Point mutations in a nanobody designed against an Algoriphagus nucleoside-triphosphatase

The target is a nucleoside-triphosphatase from Algoriphagus.

Target sequence: MGTDKSLRVVILTGEKRAGKTTWLQKHKSDSAGFLSPFILEKRNFLLIPNQIAIPMEELGGSLKVGKYSFSNQSFERVESHVRNQFDEPELIFDEIGPLEFKGEGFAELLRYTLQNYSGKLVIVLRSGIVEEAIETFQLDRFPLTVIDFEQLKNSDETDLNF

Starting nanobody (VHH), numbered sequentially along the chain, as is the target: QVQLVESGGGLVQAGGSLRLSCVVSGSTIIGNTVGWYRQAPGKQRELVAAIIINDIAVYVDSVKGRFTISKDNAKKTVYLQMNSLKPEDTADYFCNLRLPSPPREYVWGQGTQVTVSS

A model of the two together, with the target as the first chain:
């Protein structure tokens, strides 16, 4: 008993529009998980390494505040993709934010991943919400590293190590 | 002035193939995001495929494995090879280029019609 889970959590944090997703597209496109790049006119989920783009829907007019669009096939498609990647050494969730703190979006996927995945989980967060994310998902129960994107961008480091 | 001119559309039977071309004038395509959108009658315009940073090709789920985007930087031409065409691929296909300088406008071609009959 007492054997550690091999799950390691890395938080990649930085300011809004600091270039985190662009850096991940350049350096981690062969990894697993999803990114959220702006492609042409729309933000997308980009499933990696497959390079499948899922344009985010701009839906008002769902039940309350666009909840129909958030419970749509887009989130389910991303979840299906990620759940088939638990044998990969690294998963990238770009990005997690306030929607997930309310139990929406990828919150259930993230909780499932924390329970069942045994590799390196990279969670991309804007600066200013890191402590709330750690508290909400109790990320400090795992080996946890917080990487400031400004330091990463200015180094030759391409591995998101602890 | 940046202009995009599409060609290669037409009528094809289901299961067939077409190759679309988009010739760009007035700008380089090196380092710029270029791509293809389509619009079926009564539908919103949707992304099909794009070449993004590091010349990585990306595709929407419905065309992955059937369509291939490519480019020739010297000819300033973007291509879309469409195989295993289905009736639901019927649409006007538009080439698009994202300009790098503010206000970061998008340049569209006039489109080329693809019709896939059953």
């Amino acid at each position: 008993m007492g054997t550690d889970k091999s799950l390691r959590v890395v938080i990649l944090t930085g300011e809004k529009r600091a270039g985190k997703t662009t850096w991940l597209q350049k350096h981690k496109s062969d990894s697993a998980g999803f990114l959220s790049p702006f492609i042409l006119e729309k933000r997308n989920f980009l499933l990696i390494p497959n390079q499948i783009a899922i344009p985010m829907e701009e839906l008002g007019g769902s039940l309350k505040v666009g909840k129909y669009s958030f419970s749509n096939q887009s989130f389910e498609r991303v979840e299906s993709h990620v759940r088939n990647q638990f044998d990969e050494p690294e998963l990238i969730f770009d990005e997690i934010g306030p929607l997930e703190f309310k139990g929406e979006g990828f919150a259930e996927l993230l909780r499932y991943t924390l329970q069942n995945y045994s590799g390196k989980l990279v969670i991309v967060l804007r600066s200013g919400i890191v402590e709330e994310a750690i508290e909400t998902f109790q990320l400090d129960r795992f080996p946890l590293t917080v990487i400031d994107f400004e330091q990463l961008k200015n180094s030759d480091e391409t591995d998101l190590n602890f | 002035q940046v202009q995009l001119v599409e060609s290669g559309g037409g009528l094809v039977q289901a299961g067939g193939s077409l190759r679309l071309s988009c010739v760009v004038s007035g700008s380089t395509i090196i380092g710029n995001t270029v791509g293809w959108y389509r619009q079926a009658p009564g539908k919103q315009r949707e992304l099909v495929a794009a070449i993004i940073i590091n010349d990585i090709a990306v595709y929407v789920d419905s065309v992955k494995g059937r369509f291939t985007i490519s480019k020739d930087n010297a000819k300033k031409t973007v291509y879309l090879q469409m195989n295993s065409l289905k009736p639901e691929d019927t649409a006007d296909y538009f080439c698009n280029l994202r300009l790098p300088s503010p206000p970061r406008e998008y340049v569209w071609g006039q489109g080329t019609q693809v019709t896939v009959s059953s």

All structures here are computed rather than measured, so every effect on binding is a prediction.

The first variant carries I52→N in CDR2 of the nanobody, where the isoleucine rests against I39 in a target loop. By the model, it is much less likely to bind than its parent, the starting design, which is retained. No reliable bound arrangement emerges. Asparagine is close to isoleucine in size, so the probable cause is a polar amide facing a hydrocarbon side chain that cannot hydrogen-bond with it.

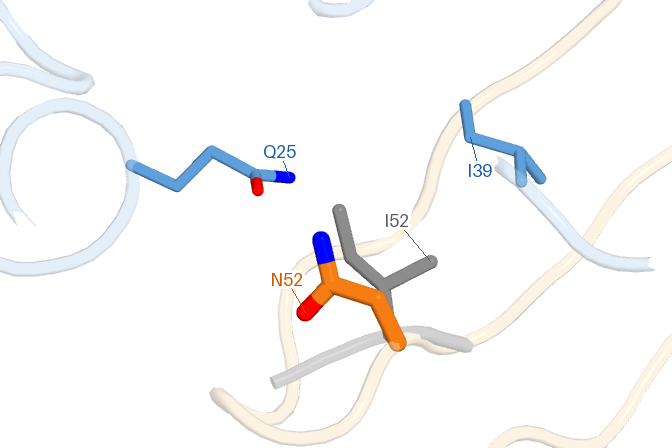
I52→N overlaid on the parent's pose near target Q25 and I39, with the old side chain gray, the new one orange and target residues blue. In every panel, a dashed line is a polar contact in that particular model; only those that persist from model to model count as bonds in the text.

In CDR3, Y106→F removes the hydroxyl from a tyrosine that lies against target L40 and E41 and hydrogen-bonds to the L40 backbone. Computed binding goes up, and this variant becomes the parent. F106 still touches both residues but lacks the hydrogen bond, and nanobody L47 loses its contact with target I39. The ring appears to be the useful part of the residue, although the contacts do not explain why removing the hydroxyl helps.

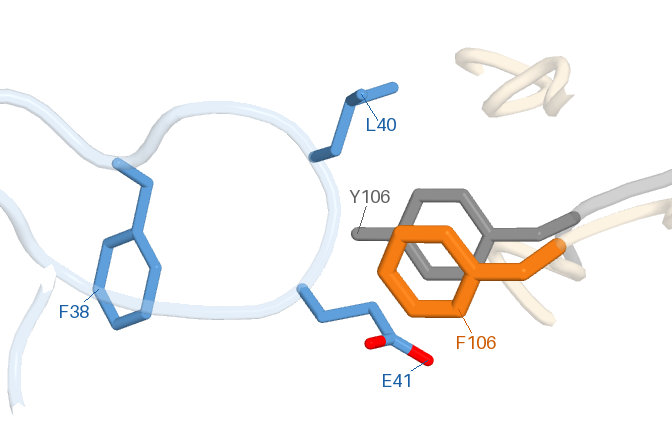
Y106→F with target F38, L40 and E41.

The mutation V58→L lengthens a CDR2 side chain that sits against L46 and Q51 on the target's strands. The variant ranks far worse than the parent, and the model cannot place it with confidence. Both residues are hydrophobic, which points to shape as the problem. Nanobody Y59 pairs its backbone with target Q51 and A53, and a longer neighbor may disturb that close approach.

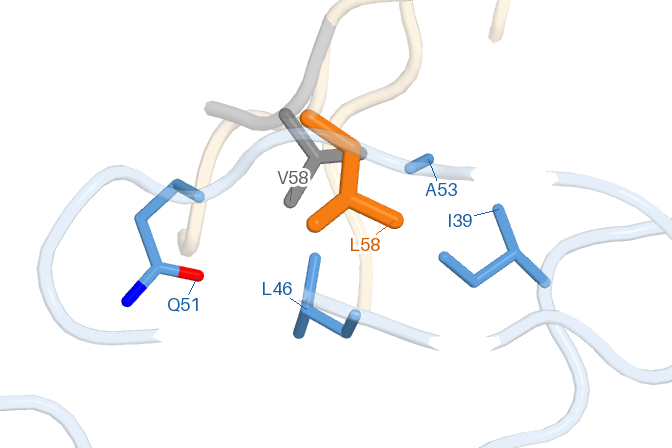
V58→L on the parent's pose, with target I39, L46, Q51 and A53.

T33 in CDR1 touches target L40, and T33→I makes it larger and fully nonpolar. This variant is predicted to bind more weakly and is not kept. I33 still meets L40, while nanobody N96 gains packing against that leucine and nanobody N54 gains a hydrogen bond to the backbone of target K26. These additions leave the decline unexplained, but added hydrophobicity alone does not seem to suit position 33.

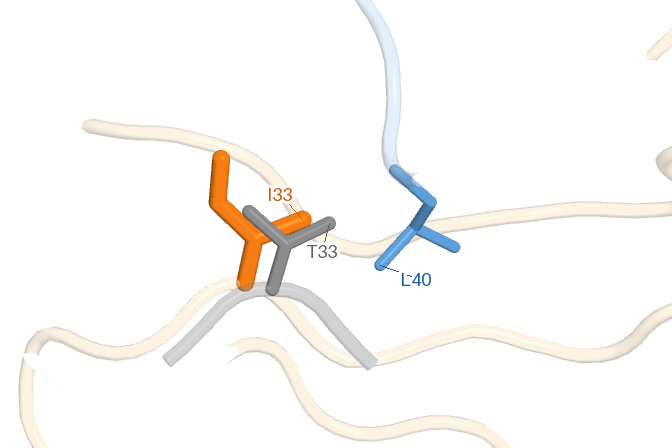
T33→I beside target L40.

With V58→Y, an aromatic ring replaces the CDR2 valine that contacts target L46 and Q51. Computed binding drops sharply, and no dependable complex is obtained. As with leucine, the side chain is probably a poor fit for the space beside the paired backbones.

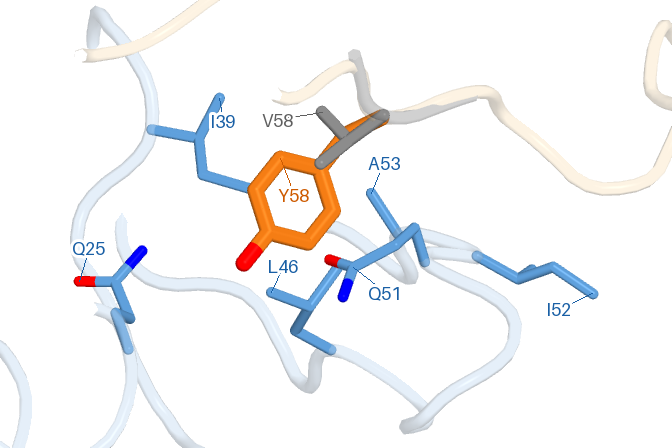
V58→Y superimposed on the parent's pose, among target Q25, I39, L46, Q51, I52 and A53.

N96 in CDR3 only grazes target L40 in the parent, and N96→F puts a large hydrophobic ring there. The result is a much poorer predicted binder, whose position on the target is uncertain. Phenylalanine often packs well with leucine, but here it may crowd a site where nanobody T33, Y37 and F106 already gather around target L40.

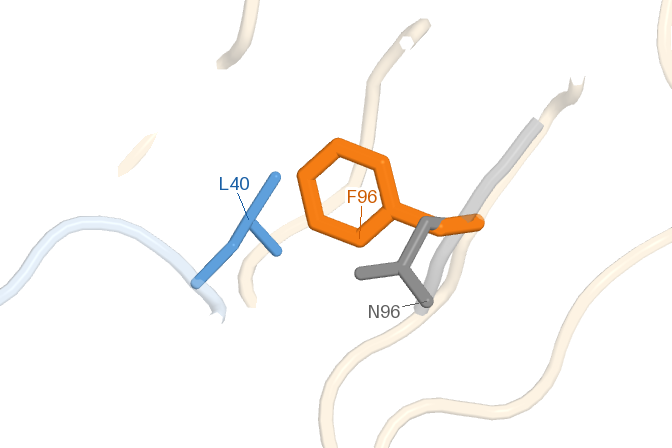
N96→F on the parent's pose, next to target L40.

The CDR2 mutation I56→E brings a negative charge to a position that leans on target Q51. The model finds this variant far less likely to bind and gives it no trustworthy placement. A plausible reading is that isoleucine supplies useful nonpolar packing, whereas a carboxylate would have to shed water without adequate compensation.

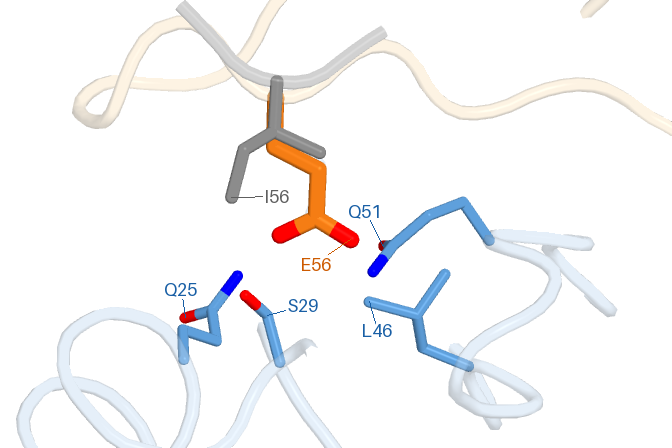
I56→E overlaid on the parent's pose, with target Q25, S29, L46 and Q51.

V58→T exchanges a methyl group for a hydroxyl on the nanobody valine that meets target L46 and Q51. Binding is predicted to be much weaker, and the modeled complex is too uncertain for contacts to be assigned. Because threonine nearly reproduces the size and branching of valine, this comparison suggests that the site needs nonpolar character as well as a matching shape.

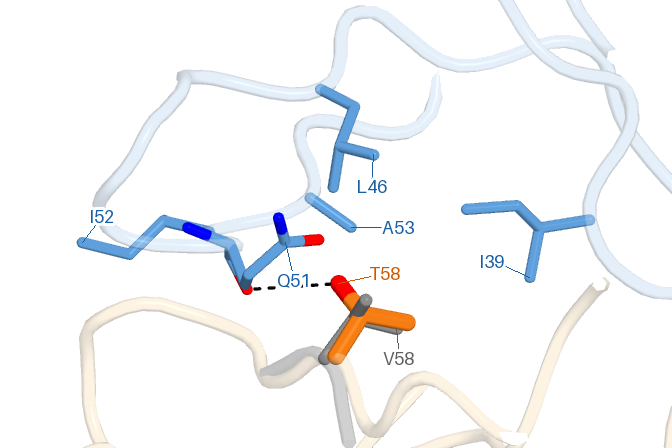
V58→T with target I39, L46, Q51, I52 and A53.

Nanobody I53, also in CDR2, contacts Q25 on a target helix, and I53→H substitutes an imidazole ring. The variant ranks worse, leaving the parent unchanged. H53 lies against target T22 instead of Q25. The flatter, more polar side chain thus still reaches the helix, but its new contact apparently does not make up for the old one.

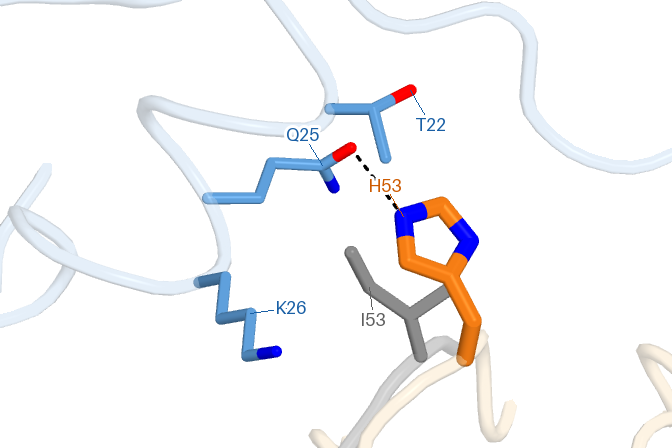
I53→H near target T22, Q25 and K26.

In V58→N, a small amide takes the place of the CDR2 valine next to target L46 and Q51. Computed binding falls steeply, with no convincing bound structure. Asparagine is polar and lacks valine's branch near the backbone. Together with the leucine, tyrosine and threonine variants, it implies that position 58 needs to be both compact and hydrophobic.

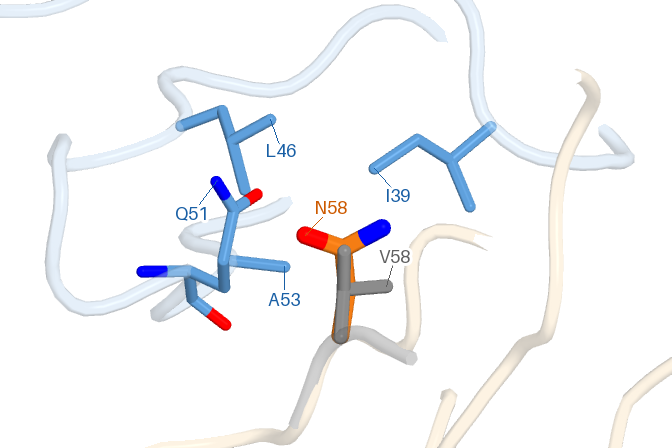
V58→N on the parent's pose, alongside target I39, L46, Q51 and A53.

N54→G removes a CDR2 side chain that makes only glancing contact with target K26. This gives a poorer predicted binder than the parent. G54 has no persistent contact with the target, and nanobody V60 loses its packing against target P55. Glycine may loosen the loop, which would let a peripheral mutation affect other parts of the interface.

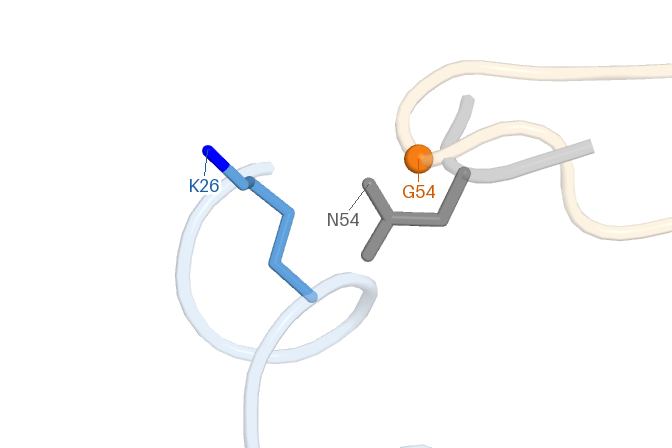
N54→G with target K26.

A57 lies between I56 and V58 in CDR2 and just brushes target Q51; A57→D gives it a carboxylate. By the model, the variant is less likely to bind, so the alanine stays. D57 remains at the margin of Q51. Elsewhere, nanobody L47 and N96 gain packing against target I39 and L40, respectively, and nanobody W108 gains a hydrogen bond to target E41. The contacts do not account for the outcome, though aspartate may be unfavorable for the local backbone conformation.

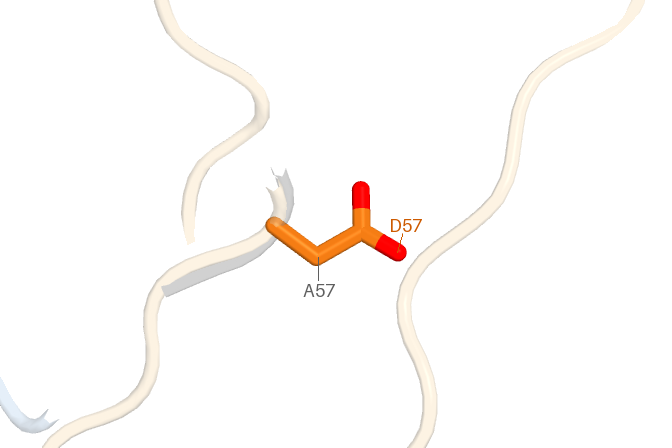
A57→D, with no target residue near enough to be drawn.

F106→Q replaces the CDR3 ring that covers target L40 and E41 with a flexible polar side chain. The variant ranks far below the parent and cannot be positioned reliably. Since both tyrosine and phenylalanine support a modeled complex, a broad aromatic surface probably matters more here than the ability to form hydrogen bonds.

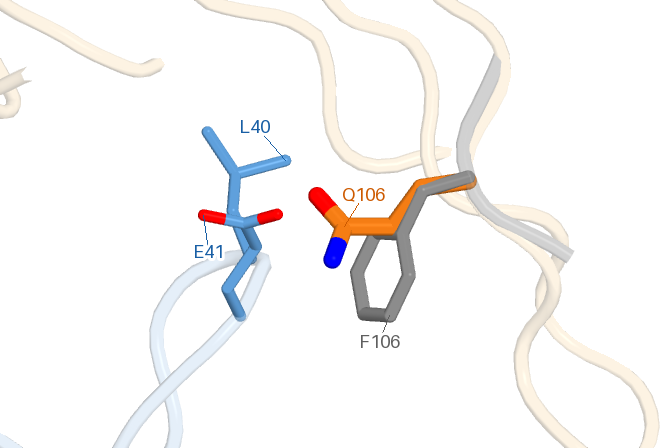
F106→Q superimposed on the parent's pose, with target L40 and E41.

G35→A adds a methyl group to a CDR1 residue in faint contact with target L40. Predicted binding is far weaker, and the model settles on no credible arrangement. The absence of a side chain may be what leaves room for the target leucine, or for the nanobody residues around it.

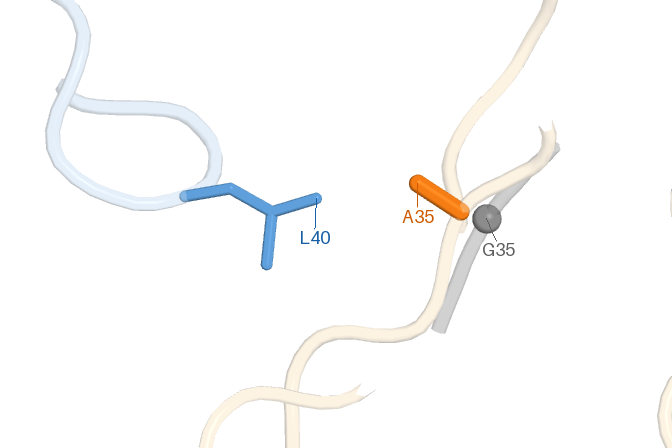
G35→A beside target L40.

T33→Q places a longer, amide-tipped side chain at the CDR1 position that rests on target L40. Computed binding rises substantially, and the variant becomes the parent. Q33 hydrogen-bonds to the backbone of target F38 and L40. Nanobody L47 shifts its contact from target P55 to I39, and nanobody A50 now packs against target L40. Glutamine probably helps by reaching backbone groups that threonine is too short to engage and that isoleucine cannot bond with.

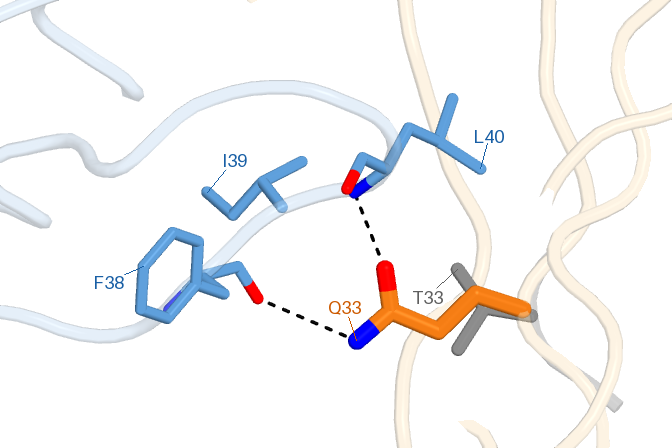
T33→Q with target F38, I39 and L40.

The best design overall combines T33→Q and Y106→F. It ranks far better than the starting nanobody, and its interface is predicted with confidence.

Final sequence: QVQLVESGGGLVQAGGSLRLSCVVSGSTIIGNQVGWYRQAPGKQRELVAAIIINDIAVYVDSVKGRFTISKDNAKKTVYLQMNSLKPEDTADYFCNLRLPSPPREFVWGQGTQVTVSS

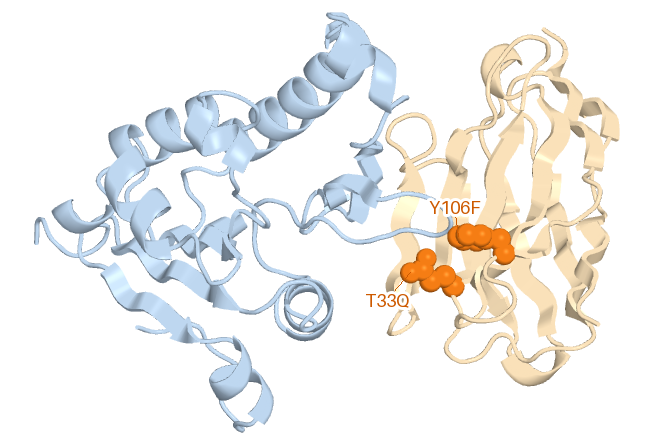
The final complex, with the target pale blue, the nanobody pale orange and the mutated side chains Q33 and F106 as orange spheres.

The predictions favor a binder that grips the target loop from F38 to E41 through both its backbone and its side chains. Nanobody Q33, Y37 and R98 provide hydrogen bonds to the loop backbone. Nanobody Y37, A50, R98 and F106 surround target L40, nanobody L47, I52 and V58 cover target I39, and nanobody F106 and W108 lie against target E41. In a second region, nanobody Y59 pairs its backbone with target Q51 and A53, supported by I56 and V58 of CDR2. Framework residues add to this patch, with D61 forming a salt bridge to target R77 and K64 bonding to the backbone of target N50.

Among the nanobody residues compared, the model prefers a long polar glutamine at 33, an aromatic ring at 106 (phenylalanine over tyrosine), a compact nonpolar valine at 58, and hydrophobic isoleucines at 52, 53 and 56. It disfavors added bulk at 35 and 96, larger or polar residues at 58, glycine at 54, and negative charge at 56 or 57. Extra contacts alone do not ensure tighter predicted binding, and the largest gain comes with a side chain that hydrogen-bonds to the backbone of the target loop.